The target was the catalytic subunit of molybdopterin synthase, an enzyme of molybdenum cofactor biosynthesis, from a PVC group bacterium.

Target sequence: MFSPHPLELSGLHRALSVKEAGALVCFEGRVRSTSPHGEVVSIDYEAYEELSVREFERIEQETRAQFGILDIRCVHRTGTVSSGEPAVWAGVLAIHRREAFQACEHIVNELKARLPIWKKEIYADGNSRWIDYSQG

Its site combined a nonpolar stretch (Tyr48, Leu51, Pro116, Ile117, Trp118 and Trp130) with charged residues, including Glu46, Arg54, Arg58, Arg129 and Asp132. The starting design, a 63-residue minibinder, lay against it with its first two helices.

Starting sequence: GKITEEEMFETFYLMREVLSSKDDEEADEIAELLREFFKATDDSEAKKLAKEIRERADKVLNQ

In silico complex, binder last:
């Protein structure tokens, strides 16, 4: 679920595959260079990983019960992520596109709201600020 | 006393509430305490940090 290294997106796509799936929907969250507090050059991500894994398992169970999907995967970066780079990837396999889109949106909303992940934005002027992860 | 999962989530969500306040300097200090809280390997240290985080957060949020 967590990686201190750049995400390898092509491998994530390949690993999420079954012949019954008619749809794969993915979300890729990237570090934006814009913020109300100035230009962002990077974000430092930290997480309580053990607690986050347990909470994500609950999110996954809820999502499977609600949308009837085939498979889910999520990987989040830890450490320093440069502006423009992916910080999180979430993928959903489903028989049809509607449940794949709905479930993918649901997972992303829930992980941002529920996981103990925090981030420090680093600005071009050298200043930094801790930001509520759920607001990004 | 061991720190429970509920206490860990409560401490984390309290910090989120502080981050939406206008007191950026105190919010940054509380965030650093939260980092130490999650790194703590001793339950007594963790409980002490959680108490300090709550006390400082309460001052910011009730001001």
């Amino acid at each position: 679920m967590f990686s201190p290294h750049p995400l390898e997106l092509s491998g994530l796509h390949r690993a999420l595959s079954v012949k019954e799936a008619g749809a794969l929907v993915c979300f890729e969250g990237r570090v934006r260079s814009t913020s109300p507090h100035g230009e962002v050059v990077s974000i430092d991500y930290e997480a309580y990983e053990e607690l986050s894994v347990r909470e994500f398992e609950r999110i996954e169970q809820e999502t499977r019960a609600q949308f009837g999907i085939l498979d889910i995967r999520c990987v989040h970066r830890t450490g320093t992520v440069s502006s423009g780079e992916p910080a999180v990837w979430a993928g959903v396999l489903a028989i049809h596109r509607r449940e794949a889109f709905q479930a993918c949106e649901h997972i992303v909303n829930e992980l941002k709201a529920r996981l103990p992940i925090w981030k420090k934005e680093i600005y071009a002027d050298g200043n930094s600020r801790w930001i509520d992860y759920s607001q990004g | 006393g061991k720190i429970t999962e509920e206490e860990m989530f409560e401490t984390f969500y309290l910090m989120r509430e502080v981050l939406s306040s206008k007191d950026d300097e105190e919010a940054d200090e509380i965030a650093e305490l939260l980092r130490e809280f999650f790194k703590a390997t001793d339950d007594s240290e963790a409980k002490k940090l959680a108490k300090e985080i709550r006390e400082r957060a309460d001052k910011v949020l009730n001001q």

All structures and effects described here came from computational prediction, and none was measured. Each mutant was built on and compared with the reference, the best design up to that point. All mutations were in the binder.

Arg16Glu+Ala31Glu+Arg35Lys changed an arginine that hydrogen-bonded to the target backbone at Lys112 and Ala113 and paired with Asp132, an alanine against Trp130, and an arginine that paired with Glu46 beside Trp118 and Trp130. The mutant was predicted to destabilize the complex greatly and could not be placed reliably. Glu16 would face an acid and backbone carbonyls, a plausible repulsion, though the other mutations may have contributed.

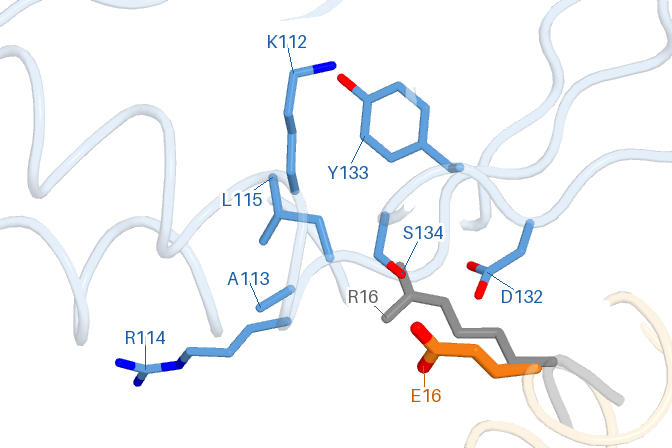
Arg16Glu laid onto the earlier design's pose near target Lys112, Ala113 and Asp132, with the old side chain gray, the new one orange and target residues blue. Only one of the repeated predictions is pictured each time, with dashes for its possible hydrogen bonds; a bond that most other predictions lack is treated as absent in the text.

Glu32Asp shortened a helix 2 side chain that hydrogen-bonded to the target's Trp130. It was predicted to be harmless, with no gain either. Asp32 made no lasting contact, which suggested that this bond was dispensable.

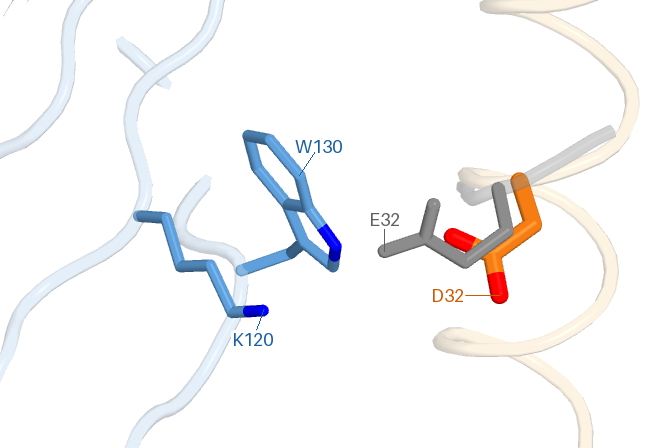
Glu32Asp near target Lys120 and Trp130.

Glu5Pro+Phe9Trp+Phe12Met altered helix 1. Glu5 had touched the target's Leu51 and paired with Arg54 and Arg58, Phe9 had met Leu51, Glu55 and Pro116, and Phe12 had covered Pro116, Ile117 and Trp118. The combination was computed to be highly unfavorable, and its binding mode was uncertain. Lost salt bridges, crowding by tryptophan and the loss of a flat ring were all possible causes.

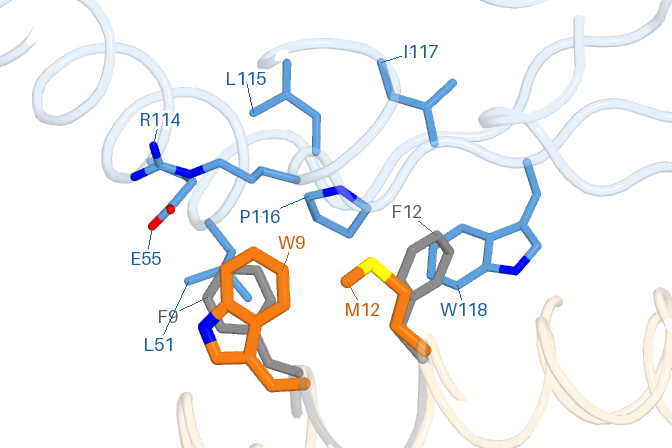
Phe9Trp and Phe12Met near target Leu51, Glu55, Pro116 and Trp118.

Met8Val+Leu19Lys+Asp28Tyr replaced residues resting on the target's Tyr48 and Leu51 (Met8), on Trp130, Ile131 and Asp132 (Leu19), and on Trp130 (Asp28). This mutant was expected to be a much weaker binder, and no dependable arrangement emerged. Valine has less reach than methionine, lysine brought charge to a packing position, and tyrosine added bulk, so no single cause stood out.

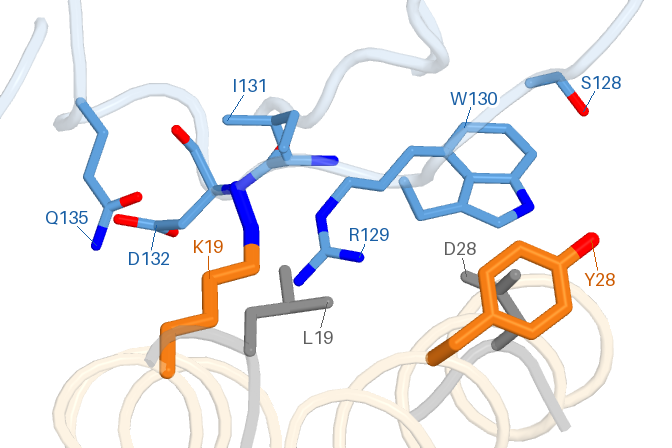
Leu19Lys and Asp28Tyr near target Trp130, Ile131 and Asp132.

In Tyr13Arg+Arg35Ile+Phe38Asp, the original tyrosine had hydrogen-bonded to the target backbone at Arg114, the arginine had paired with Glu46, and the phenylalanine had lain against Tyr48 and Trp118. The set was predicted to be harmful, leaving the docking unresolved. Isoleucine could not keep the salt bridge, and aspartate probably suited the aromatic patch poorly.

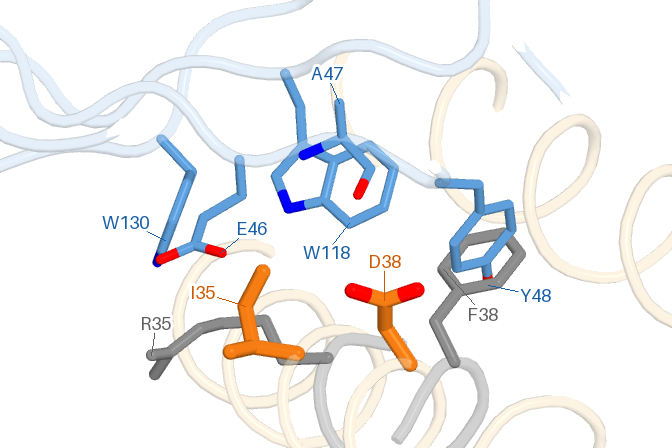
Arg35Ile and Phe38Asp near target Glu46, Tyr48 and Trp118.

Glu5Leu+Phe38Val exchanged the acid facing the target's Arg54 and Arg58 and the ring beside Tyr48 and Trp118. The pair was computed to be unfavorable, with no trustworthy model of the complex. Valine was nonpolar but perhaps too small for the space, while leucine offered the arginines no countercharge.

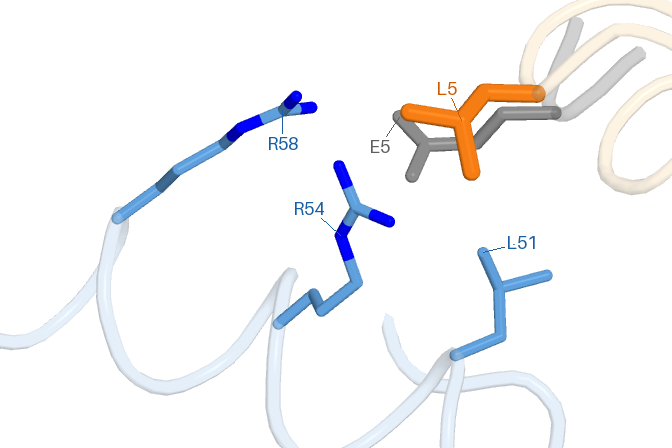
Glu5Leu near target Leu51, Arg54 and Arg58.

Phe12Met+Asp24Ile removed the ring over the target's Pro116, Ile117 and Trp118, along with an acid paired with Arg129. A weaker binder was expected, and its position on the target was unclear. Flexible methionine may have covered this surface less well, or isoleucine may have been a poor neighbor for the arginine.

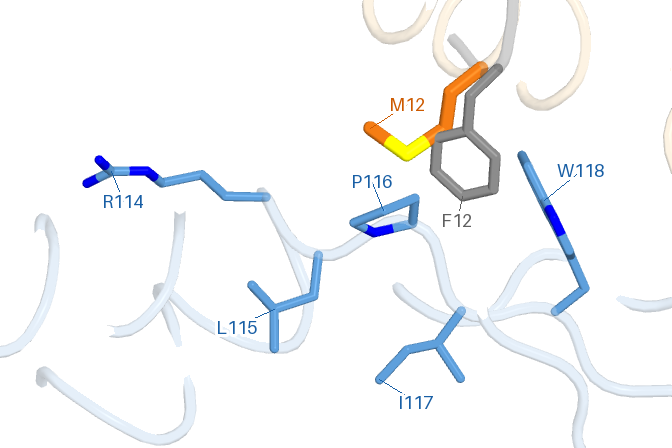
Phe12Met near target Pro116, Ile117 and Trp118.

Lys22Gly removed a side chain from the loop between binder helices 1 and 2, where it had no persistent contact with the target. The mutation was predicted to stabilize the complex, and this mutant became the reference. Gly22 only grazed the target's Arg129, so contacts explained little. Glycine may have eased the turn, or removing a positive charge near the arginine may have helped.

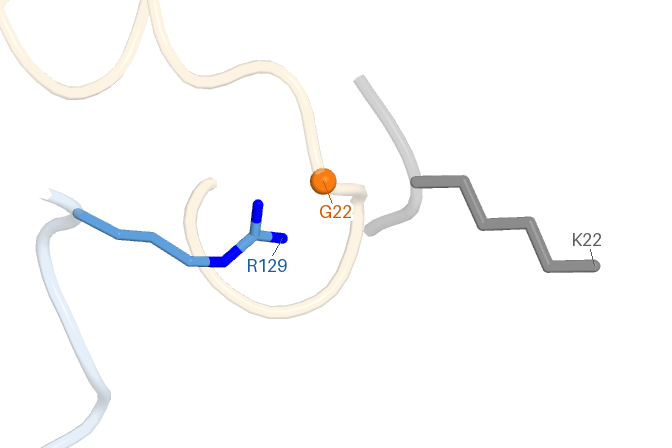
Lys22Gly near target Arg129.

Phe12Met+Arg16Glu+Phe38Met changed the rings on either side of the target's Trp118 and the arginine bound to Asp132 and the nearby backbone. It was computed to be strongly unfavorable and yielded no credible bound structure. Both mutants containing Arg16Glu thus had large predicted losses, consistent with charge repulsion, although neither isolated it.

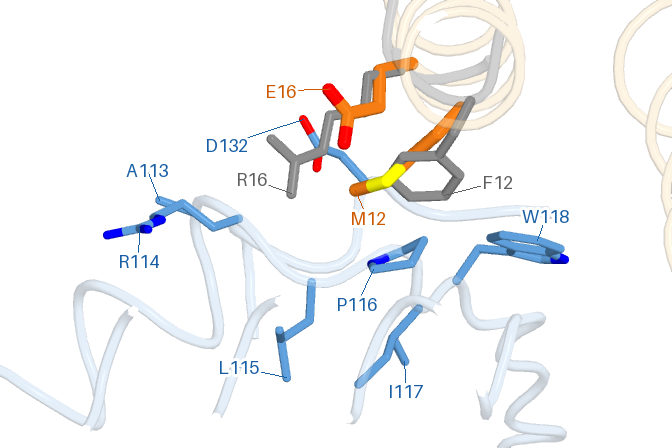
Arg16Glu and Phe12Met near target Ala113, Pro116, Trp118 and Asp132.

Asp28Phe replaced a small polar residue that, in the reference, hydrogen-bonded to the target's Trp130. On its own it was predicted to be very harmful, and the binder's placement became doubtful. A ring here probably lacked room and could not supply the hydrogen bond. Excess bulk might also have counted against the earlier tyrosine.

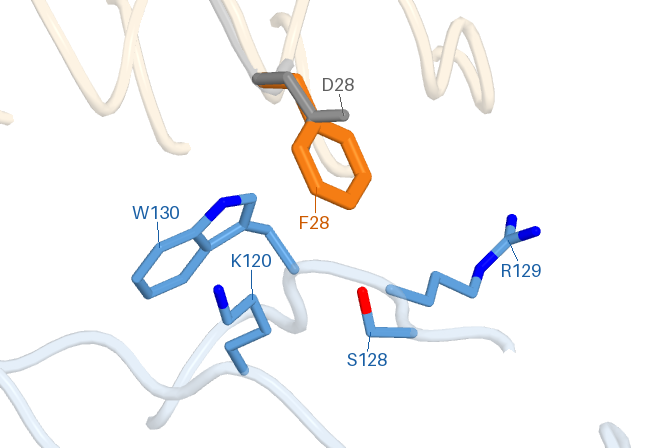
Asp28Phe near target Lys120, Arg129 and Trp130.

Glu5Arg+Phe38Leu reversed the charge facing the target's Arg54 and Arg58 and replaced the ring against Tyr48 and Trp118. The prediction was for a far weaker binder, without a well-defined orientation. Three arginines together would be expected to repel, which might explain the large loss, but leucine's share was unknown.

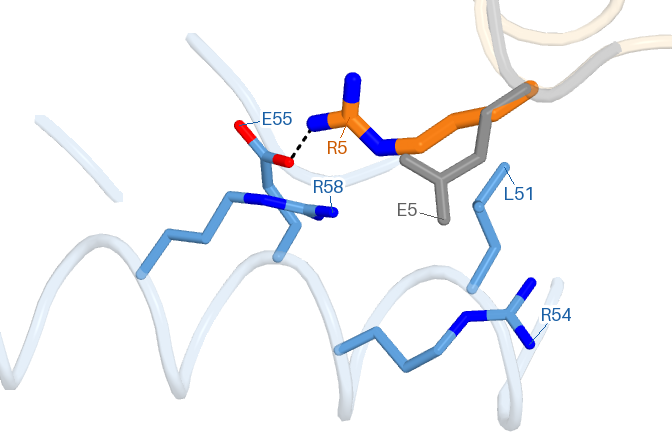
Glu5Arg near target Arg54, Glu55 and Arg58.

Phe9Leu+Ala31Val made one nonpolar residue smaller and another larger. Phe9 had touched the target's Leu51, Glu55 and Pro116, and Ala31 had touched Trp130. The pair was computed to be highly favorable and was carried into the reference. Both new residues kept the same partners. Elsewhere, binder Tyr13 gained packing against Arg114, while Met15 lost contact with Trp130 and Leu19 with Ile131. Leucine may have fitted more easily and valine filled space beside the tryptophan, but their effects were not separated.

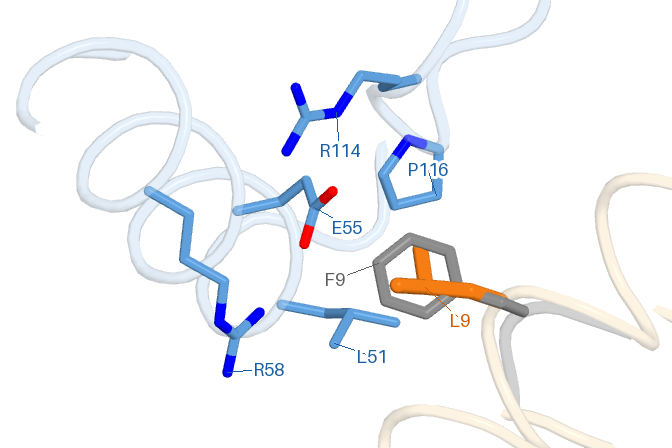
Phe9Leu near target Leu51, Glu55 and Pro116.

Tyr13Phe+Leu19Ile+Asp24Gln changed a tyrosine that lay against the target's Arg114 and bonded to its backbone, a leucine now touching only Asp132, and the acid paired with Arg129. Together they were predicted to be helpful, and the mutant became the reference. Phe13 lost the hydrogen bond but contacted Ala113 and Arg114, and Ile19 reached Trp130, Ile131 and Asp132. Gln24 lay against Arg129 and Trp130, trading the salt bridge for a bond to the Trp130 backbone. Binder Arg16 also gained a bond to the Leu115 backbone, and Ala27 met Trp130. Closer overall fit apparently outweighed the lost polar interactions.

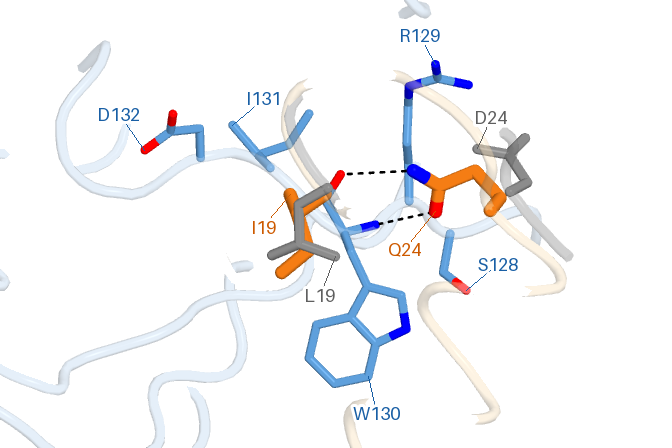
Leu19Ile and Asp24Gln near target Arg129, Trp130, Ile131 and Asp132.

Asp58Thr altered a residue in binder helix 3 that had no regular contact with the target. Its effect was computed to be neutral, and it was not kept. Threonine also stayed clear of the interface, the likely reason that little changed.

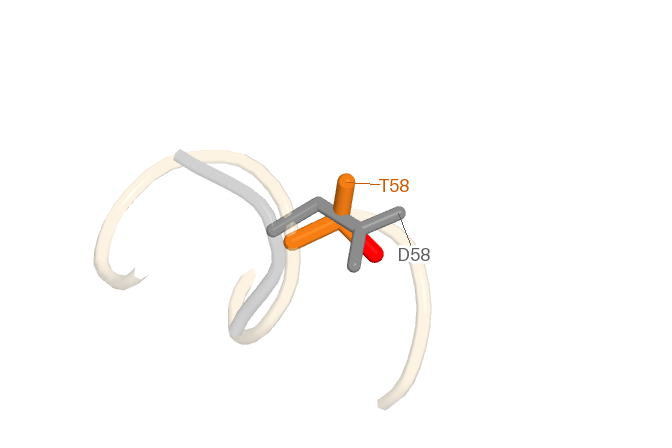
Asp58Thr, with no target residue close enough to be drawn.

Met15Tyr put a ring in place of a flexible side chain resting on the target's Trp118. It was predicted to destabilize the complex. Tyr15 still touched Trp118, but binder Leu34 no longer did, and at the target's Asp132, Arg16 lost its packing and Ser20 its hydrogen bond. The bulkier residue probably nudged its neighbors out of position.

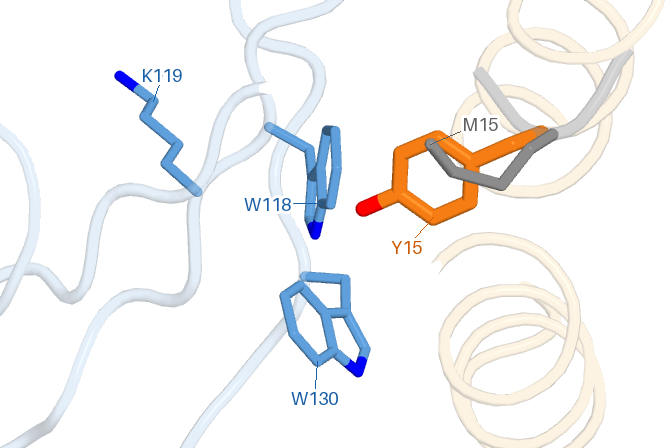
Met15Tyr near target Trp118, Lys119 and Trp130.

Glu5Asp+Ser20Ala+Asp28Ser trimmed the acid paired with the target's Arg54 and Arg58, a serine bonded to Asp132, and an aspartate bonded to Trp130. The mutant was expected to bind about as well as the reference, which was retained. Asp5 kept both salt bridges and Ser28 kept the hydrogen bond, whereas Ala20 merely brushed Asp132. Binder Leu9 gained contact with Glu55, and Leu34 lost Trp118. Preserving the charge at position 5 and a small polar group at 28 seemed sufficient.

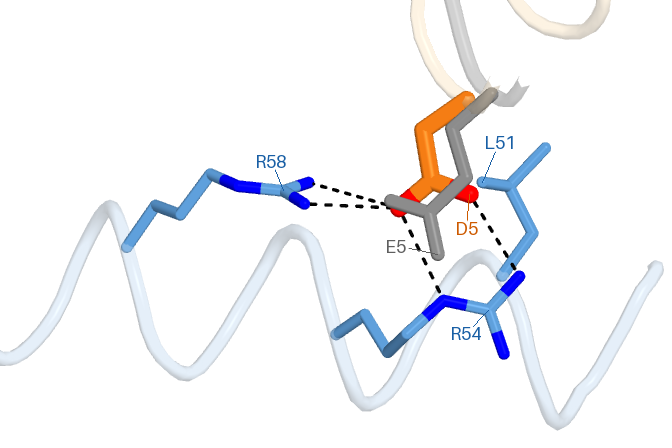
Glu5Asp near target Leu51, Arg54 and Arg58.

Gly22Tyr+Ala27Leu+Val31Lys enlarged the loop glycine near the target's Arg129 and two small residues against Trp130. The combination was computed to be very unfavorable, and the model could not settle on a bound position. Crowding around the tryptophan, charge at position 31 or a less adaptable loop could each have been responsible.

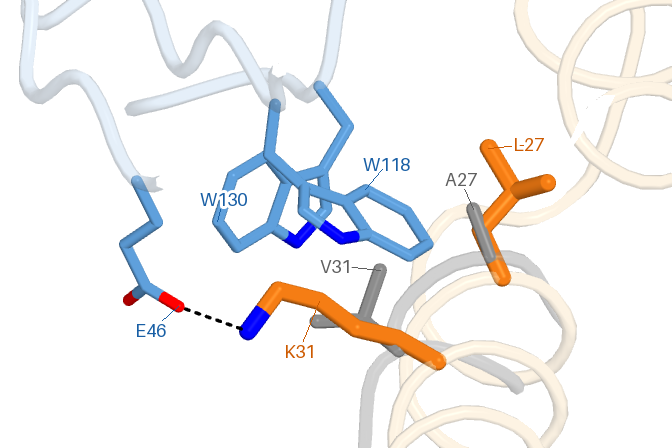
Val31Lys and Ala27Leu near target Glu46, Trp118 and Trp130.

The best design overall carried Phe9Leu+Tyr13Phe+Leu19Ile+Lys22Gly+Asp24Gln+Ala31Val. It was expected to be a much stronger binder than the starting design, and its interface was predicted with confidence.

Final sequence: GKITEEEMLETFFLMREVISSGDQEEADEIVELLREFFKATDDSEAKKLAKEIRERADKVLNQ

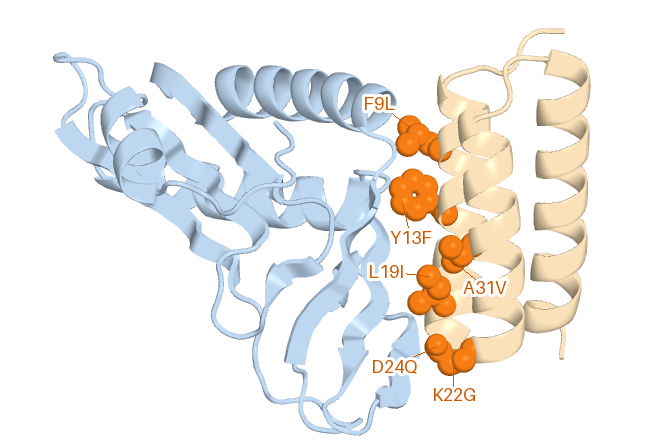
The whole final complex, with the target pale blue, the binder pale orange and side chains that differ from the start as orange spheres.

For this target, the predictions favored a closely fitted nonpolar face. Binder Met8 and Leu9 covered the target's Leu51, Phe13 met Ala113 and Arg114, and Phe12, Met15, Leu34 and Phe38 surrounded Trp118. Every mutant replacing Phe12 or Phe38 fared worse, though always with other mutations present. Around the target's Trp130, the favored residues were modest in size: Ile19, Ala27 and Val31 for packing, Gln24 for a backbone hydrogen bond, and aspartate or serine at 28, with glycine in the loop at 22.

The favored charges complemented the target's, with an acid at binder position 5 for Arg54 and Arg58, Arg16 for Asp132 and the neighboring backbone, and Arg35 for Glu46. Positions 20, 32 and 58 appeared tolerant of the changes tried. The clearest things to avoid were phenylalanine at 28 and tyrosine at 15, each predicted to be harmful alone. Combined mutants also argued against reversing the charge at 5 or 16 and against placing charge at 19, 31 or 38.